# Designing a minibinder for a flavin reductase like protein

The target is a flavin reductase like domain-containing protein from Lentisphaerota.

Target sequence: MQREVEAASEGGRAMKTKWPGQIAVVLSRDIKGKCNPITVGWHMTTSFYPPMMAISIGKTRYPCEIICNAKEFIVAFITQSQYEEYMSYGSCTGRNVDKLKEQKTVTRPASRINSVLMDDANSNFVCPLINELETGDHCIFSAEIVSAHMNTKLLDDVK

Starting binder sequence: MDFDDYLMIMVFVLRKENGNFVAVVFAVDKDGNEVAFKTPELTKEEIKEFVADLGEKKDAKQALIGVEENGLASADPVTEEVLKDVLEWINQ

The predicted pose of the binder on its target:
């Protein structure tokens, strides 16, 4: 009993240190061919062999519908300075609006999947979907990373 | 560098203005730690040996490799085809 309480307390403190965490932009192409971006704070690396990551998205949101249909997405990591500019991706549906065009986001075609990457992000990870899992009011989408793109302006800090 | 020390590796090959090369490496070591480093400047022959050694010791499930062009560095799984493309790019 005491060990379980201590472990739960440690987990609670760990969760607090996650906030505010790094924000990703998830990009997926809907059935009409329009790429829809959404800001996502719930993401994690889930495997090294093969490389995999997962994201968690609310079940009723448009991107959840898109990913279930498309079976693929891009995870782009943005800088803190870009955060406010891109916050709107998570605040409205892209069902009737081309969010990338409204924000004038510069994109390039992704390799290996039918989506686009964010040209000015720090990195983009190309993610064909492997599994999906309902978790309460969200779905976790786990994917293999089949390509990675890095903004080389940030490589100067690598020692 | 010993690629056998790492569980997962991502390599970006950069061409310098003087014709030499640098590899930027992002990797996970056997303890699960994420590390990043650059090689010293390498000659064309040295970077080709680096790339060949990576392909000899790691497969497409363990490593990604690519090159930097036009401000974007892209990496794909280490397959025979991808390695050939990288080596051809180095020879340009």
């Amino acid at each position: 009993m005491q060990r379980e309480v201590e472990a739960a307390s440690e987990g609670g403190r760990a969760m607090k240190t996650k906030w505010p965490g790094q924000i990703a932009v998830v990009l997926s192409r809907d059935i009409k061919g329009k790429c829809n971006p959404i800001t996502v704070g719930w993401h994690m690396t889930t495997s090294f062999y093969p490389p995999m990551m997962a994201i968690s998205i609310g079940k009723t949101r448009y991107p959840c519908e898109i990913i279930c249909n498309a079976k693929e997405f891009i995870v782009a990591f943005i800088t803190q300075s870009q955060y406010e500019e891109y916050m709107s991706y998570g605040s409205c549906t892209g069902r009737n609006v081309d969010k990338l065009k409204e924000q004038k986001t510069v994109t390039r075609p992704a390799s290996r999947i039918n989506s686009v990457l964010m040209d000015d992000a720090n990195s983009n990870f190309v993610c064909p979907l492997i599994n999906e899992l309902e978790t309460g009011d969200h779905c976790i989408f786990s994917a293999e990373i089949v390509s990675a793109h890095m903004n080389t302006k940030l490589l100067d800090d690598v020692k | 560098m010993d690629f056998d020390d790492y569980l997962m590796i991502m390599v970006f090959v950069l061409r310098k203005e003087n014709g030499n090369f640098v590899a930027v490496v992002f990797a996970v070591d056997k303890d699960g730690n994420e590390v990043a480093f650059k090689t010293p400047e390498l000659t064309k022959e040295e970077i080709k040996e680096f790339v060949a050694d990576l392909g000899e010791k790691k497969d497409a499930k363990q490593a990604l490799i690519g090159v930097e062009e036009n401000g974007l560095a892209s990496a794909d799984p280490v397959t025979e085809e991808v390695l050939k493309d990288v080596l051809e790019w180095i020879n340009q």

All structures and outcomes here are computational predictions, judged at the interface, and none is measured.

## Design 1

Q: What does the loop mutation K61W do to the starting binder?

A: Predicted affinity is essentially unchanged. Lysine already lies against target Y49. Tryptophan also reaches target P50, but binder P77 loses touch with target V146. The parent sequence, meaning the best so far, stays as it is.

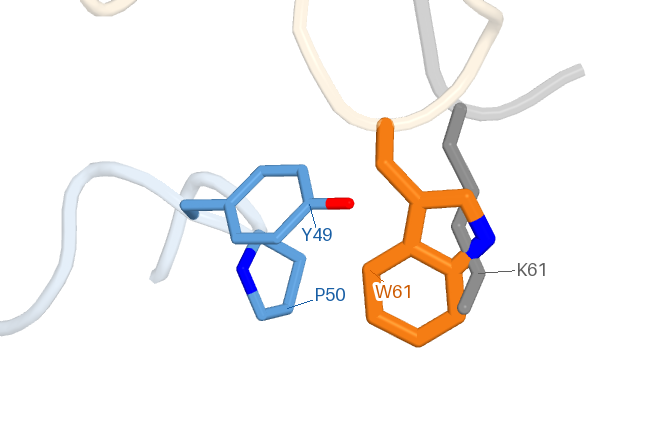
K61W beside target Y49 and P50, with the old side chain gray, the new one orange and target residues blue. Here and below, any dashes link polar atoms that lie close in one sampled model; a bond that most other predictions lack is treated as absent in the text.

## Design 2

Q: How does A75W, in the binder's fifth strand, fare?

A: It is a poorer predicted binder and is dropped. The backbone of A75 hydrogen bonds to target S147 and A148, pairing a binder strand with a target strand. With tryptophan, the complex cannot be modelled reliably, perhaps because the large ring crowds this pairing.

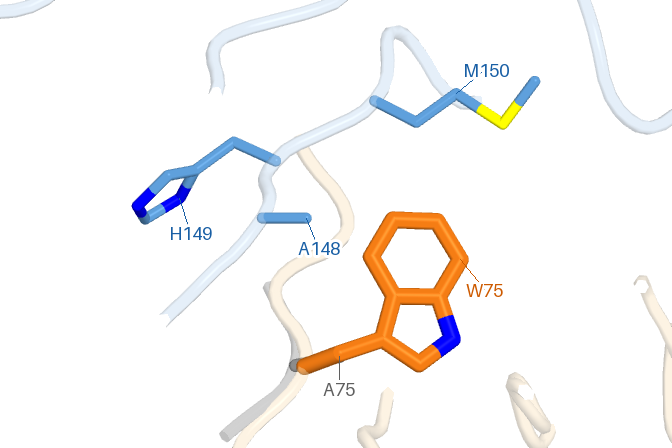
A75W with target A148, H149 and M150.

## Design 3

Q: What about A75L?

A: Predicted affinity falls, so alanine stays. Leucine is smaller than tryptophan and still hydrophobic, yet it too leaves the binder's placement uncertain. Even a medium side chain may be too much here.

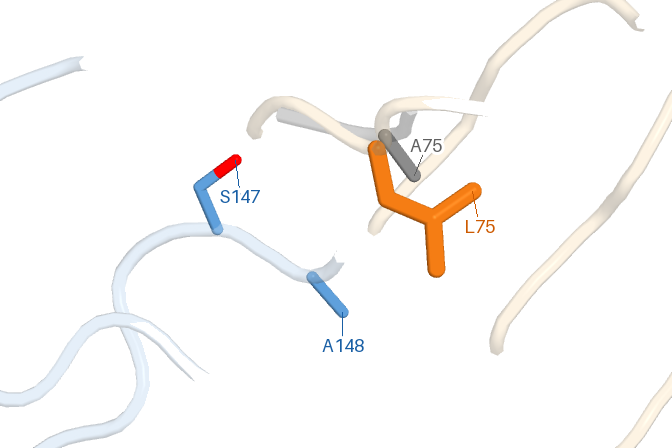
A75L with target S147 and A148.

## Design 4

Q: And A75E?

A: This mutation is predicted to weaken binding and is discarded. Again no dependable arrangement emerges. Aromatic, aliphatic and acidic replacements all exceed alanine in size, so lack of room is the simplest inference.

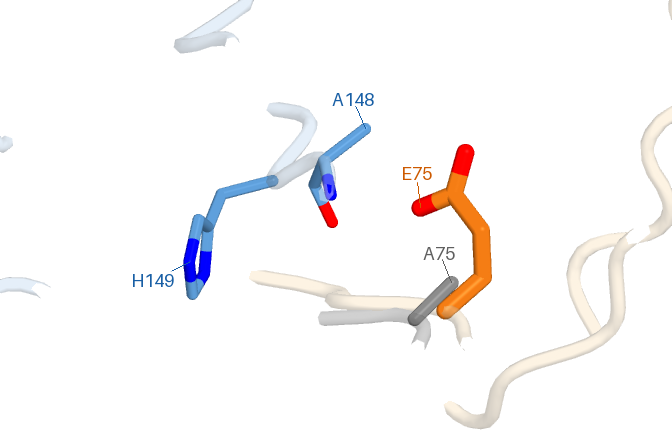
A75E with target A148 and H149.

## Design 5

Q: What follows from L72D, earlier in the same strand?

A: The modelled interface improves, and this becomes the parent sequence. Leucine rests against target R108 and H149, whereas aspartate forms a salt bridge with R108. Pairing with that positive charge apparently outweighs two costs: binder S74 loses its hydrogen bond to target H149, and binder E68 sits near the similarly charged target D156.

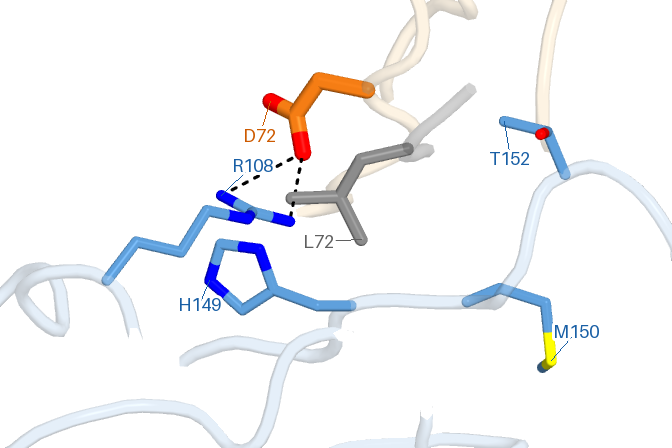
L72D with target R108, H149, M150 and T152.

## Design 6

Q: How does L14R/K58L/D85E compare with the parent sequence?

A: Predicted affinity rises, and all three mutations are carried forward. On the binder's first strand, R14 keeps leucine's contact with target L155 and adds a salt bridge to target D156. Binder E68 no longer crowds that acid, and binder D59 gains a hydrogen bond to target Y49.

Loop position 58 and helix position 85 make no lasting target contact before or after. Arginine is thus the likeliest contributor, though this design does not isolate it.

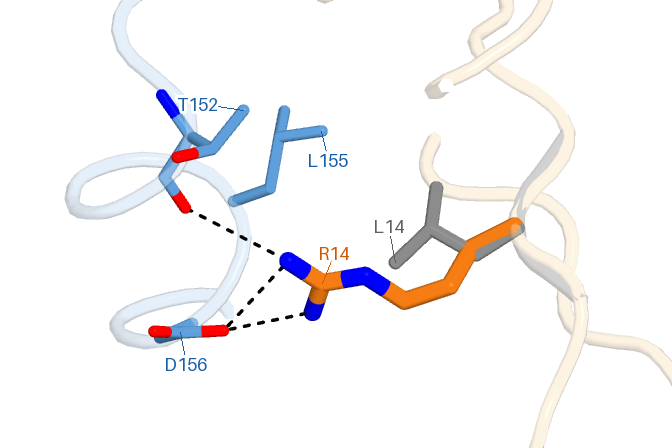
L14R with target T152, L155 and D156, the old binder overlaid on the new pose.

## Design 7

Q: What is the effect of I9A, in the first strand?

A: Predicted affinity is lower, and isoleucine is retained. Neither side chain steadily touches the target, so direct contacts do not explain this. Binder L7 and R14 lose their packing against target F48 and L155, respectively, hinting that I9 helps hold the strand in place.

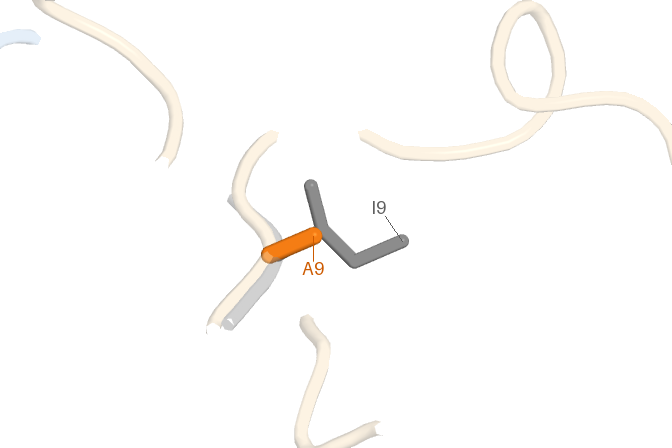
I9A, with no target residue near enough to draw.

## Design 8

Q: What happens with M10F, at the next position?

A: The result is a better predicted binder and the new parent sequence. Methionine only grazes target A148 and M150, while phenylalanine settles against target F125, I145 and A148. Its broad, rigid ring probably fills this hydrophobic patch more fully. Binder F26 also gains contact with target L154, and binder D72 a hydrogen bond to target H149.

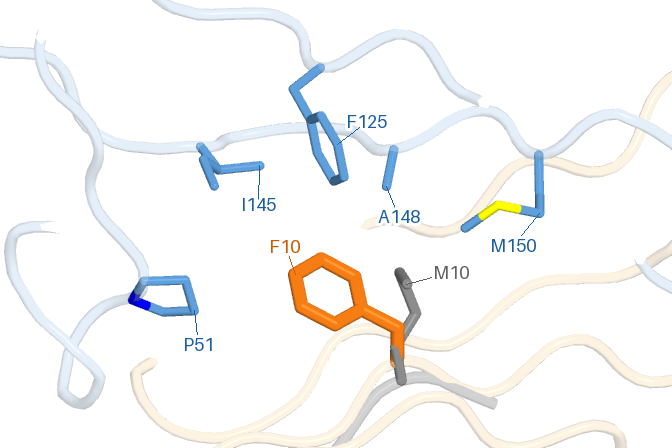
M10F with target P51, F125, I145, A148 and M150.

## Design 9

Q: How does F12G/A36V/D76Y, spread over three strands, perform?

A: The modelled interface deteriorates sharply, and the set is rejected. Glycine gives up F12's packing on target M150 and L155. V36 touches target L155 instead of V158. Y76 trades aspartate's hydrogen bond with target S147 for one with S111, and leans on R112 and S147. Removing the F12 ring plausibly leaves a hydrophobic gap, but the three effects cannot be separated.

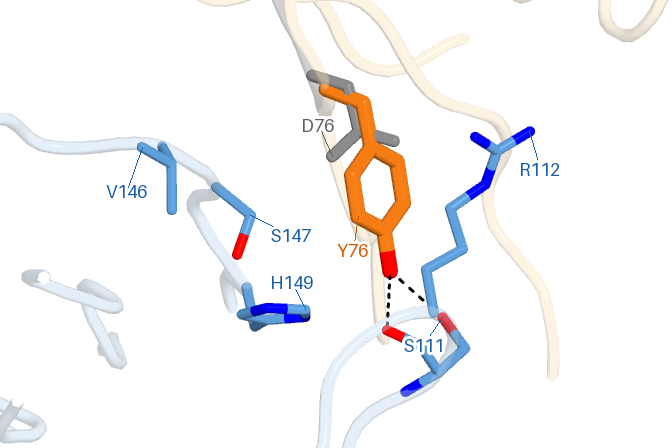
D76Y with target S111, R112, V146, S147 and H149.

## Design 10

Q: What does R14L/F26L/D72E do?

A: Predicted affinity falls, so the parent sequence stands. L14 cannot form the salt bridge to target D156. In the second strand, F26 spans target M150, L154, L155 and V158, but leucine reaches only M150. E72 preserves the bridge to target R108 without the hydrogen bond to H149. Any of these losses could contribute.

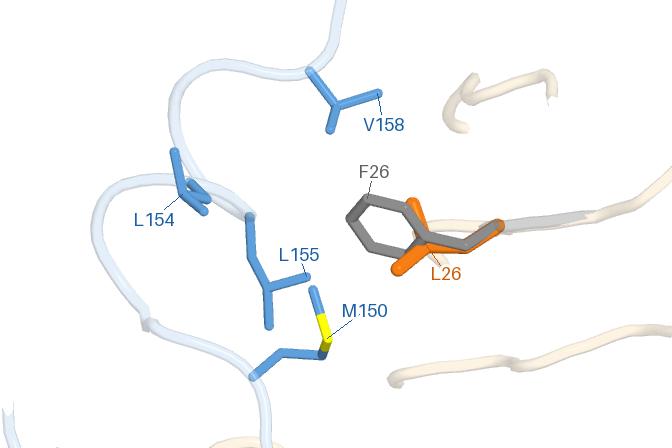
F26L with target M150, L154, L155 and V158.

## Design 11

Q: How does R14Y/F37A/K38R turn out?

A: It is a much poorer predicted binder and is set aside. Y14 hydrogen bonds to target T152 and lies against L155 and V158, but forfeits the D156 salt bridge. In the third strand, A37 loses phenylalanine's faint contact with the target's tail. R38 bonds to the backbone of target D156 instead of V158, giving up lysine's packing on V158 and K159.

Binder V24 and F26 also lose hydrophobic contacts, suggesting a wider disturbance that cannot be assigned to one mutation.

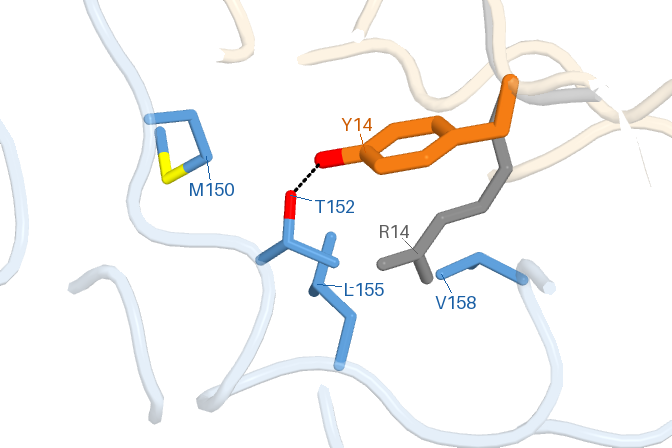
R14Y with target M150, T152, L155 and V158, the old binder overlaid on the new pose.

## Design 12

Q: What comes of D72Y/D76S/W89F?

A: Predicted affinity holds about level, and the parent sequence is kept. Y72 loses the salt bridge but rests on target R108, L117 and H149, still hydrogen bonding to H149. S76 loses the hydrogen bond to target S147, and helix position 89 has no steady target contact with either ring. Tyrosine's broader packing may substitute for the charge pair, although the other mutations could mask a gain or loss.

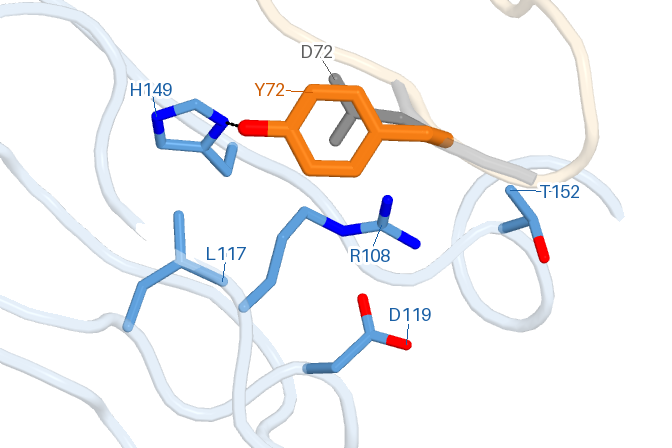
D72Y with target R108, L117, D119, H149 and T152.

## Design 13

Q: What does R14E do on its own?

A: It is predicted to weaken binding, so arginine remains. The salt bridge to target D156 gives way to neighboring negative charges, and the contact with target L155 disappears. Binder E68 also ends up near D156. This supports a preference for positive charge at position 14, in keeping with the designs carrying leucine or tyrosine there.

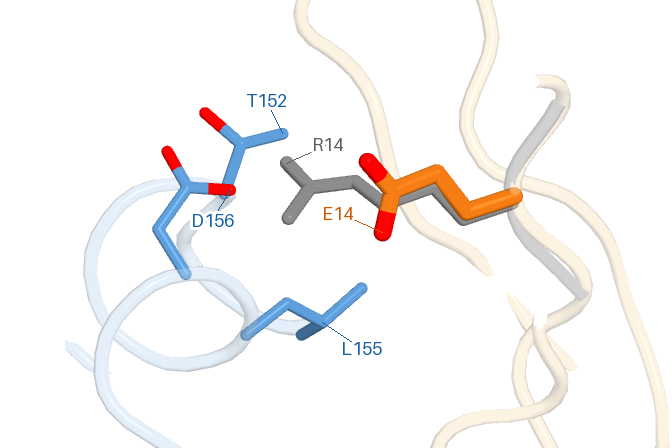
R14E with target T152, L155 and D156.

## Design 14

Q: How does L7F/F26V/L64R compare?

A: Predicted affinity is far lower, and none of these is kept. F7 touches target F48 as leucine does, while V26 loses all of phenylalanine's target contacts. In the fourth strand, L64 rests on target S147; arginine instead forms a salt bridge to target E144 and hydrogen bonds to the backbone of I145 and V146.

Binder A75 meanwhile loses its bond to target S147. The new polar contacts apparently cannot offset the lost packing and disturbed strand pairing, though no single cause is established.

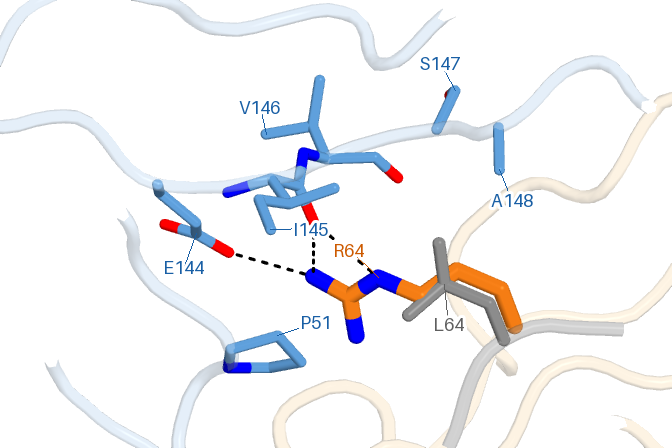
L64R with target P51, E144, I145, V146, S147 and A148.

## Design 15

Q: What is the result of V24F/Q62Y/L64I?

A: The modelled interface deteriorates greatly, leaving the parent sequence in place. F24 touches the same target residues as valine, L155 and V158. In the loop, Y62 adds target P50 to glutamine's contact with Y49. I64 leaves target S147 and only brushes I145.

Binder R14, F26 and A36 all lose contacts near the target's C-terminus. The bulkier F24 might displace its neighbors, but the change at position 64 could matter too.

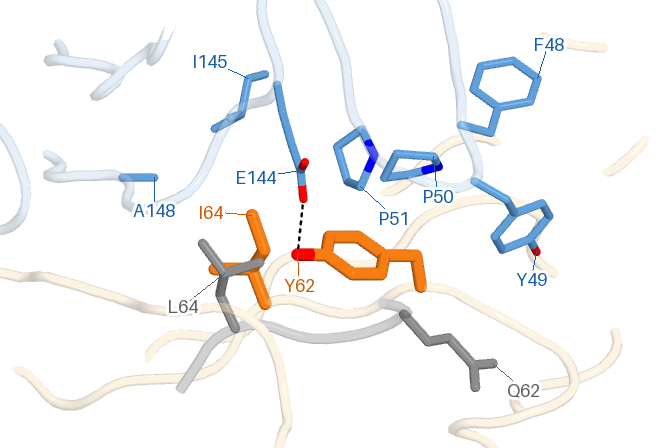
Q62Y/L64I with target F48, Y49, P50, P51, E144, I145 and A148.

## Design 16

Q: How does F10H/F37V/S74M fare?

A: Predicted affinity falls steeply, and the mutations are discarded. H10 keeps target F125 but loses I145 and A148. V37 makes only glancing contact, much like phenylalanine, and M74 lies on target H149 as serine does. A smaller, polar ring in the hydrophobic patch is the likeliest cause, although it is not tested alone.

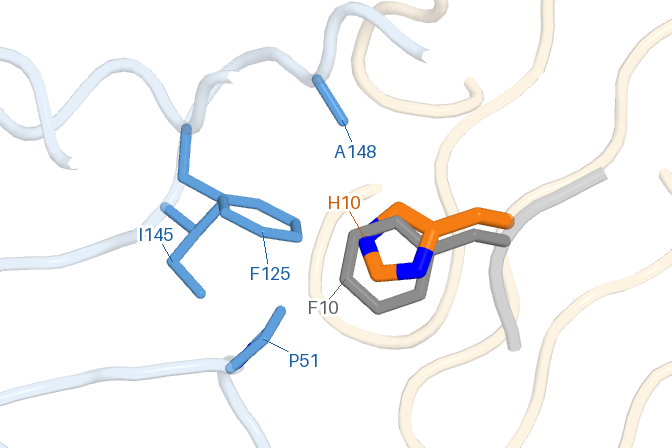
F10H with target P51, F125, I145 and A148.

## Design 17

Q: What does F26M do?

A: Predicted affinity is about the same, and phenylalanine stays. Methionine keeps target M150 but gives up L154, L155 and V158, so the contacts alone do not explain the tie. Leucine also reaches only M150, which cautions against blaming F26L for the outcome of design 10.

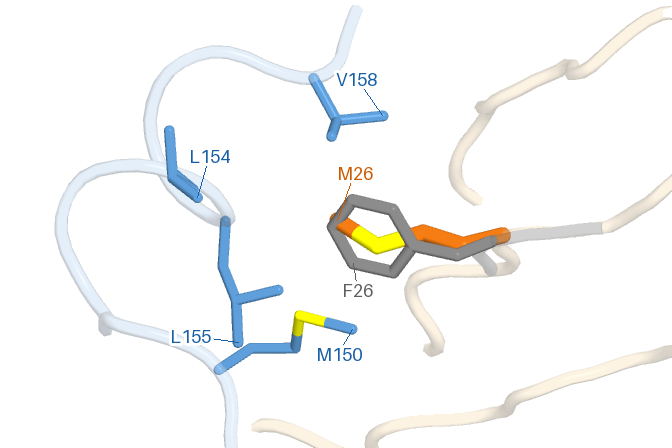
F26M with target M150, L154, L155 and V158.

## What the predictions favor

The best sequence is design 8, which carries M10F/L14R/K58L/L72D/D85E. It is a far better predicted binder than the start, and its interface is modelled with confidence.

Final binder sequence: MDFDDYLMIFVFVRRKENGNFVAVVFAVDKDGNEVAFKTPELTKEEIKEFVADLGEKLDAKQALIGVEENGDASADPVTEEVLKEVLEWINQ

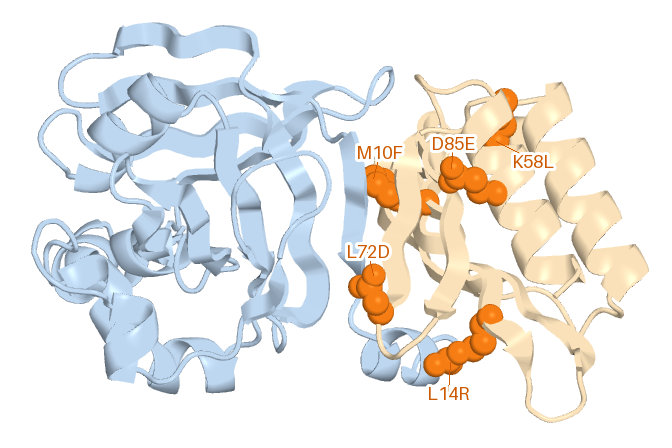
The final complex, with the target pale blue, the binder pale orange and side chains that differ from the start as orange spheres.

The predictions favor a binder that pairs a strand with the target's, through backbone hydrogen bonds from A73 and A75 to target M150, A148 and S147. Position 75 should stay small.

Beside this pairing, they favor hydrophobic cover. Binder F10 fills the patch at target F125, I145 and A148, while binder F12, V24 and F26 cover target M150, L155 and V158 between them. Methionine is tolerated at position 26. Binder L7, M8 and V28 rest on target F48, and the nearby binder loop meets target Y49, where tryptophan at position 61 adds no predicted benefit.

Around the edge, they favor arginine at position 14 facing target D156 and aspartate at position 72 facing target R108, with tyrosine a possible alternative at 72.

Avoid enlarging A75, placing an acid at position 14 or trimming I9 to alanine. Be wary also of removing the F12 ring, making position 10 polar, enlarging V24, shrinking F26 to valine or replacing L64, although these appear only in combinations, each with much lower predicted affinity.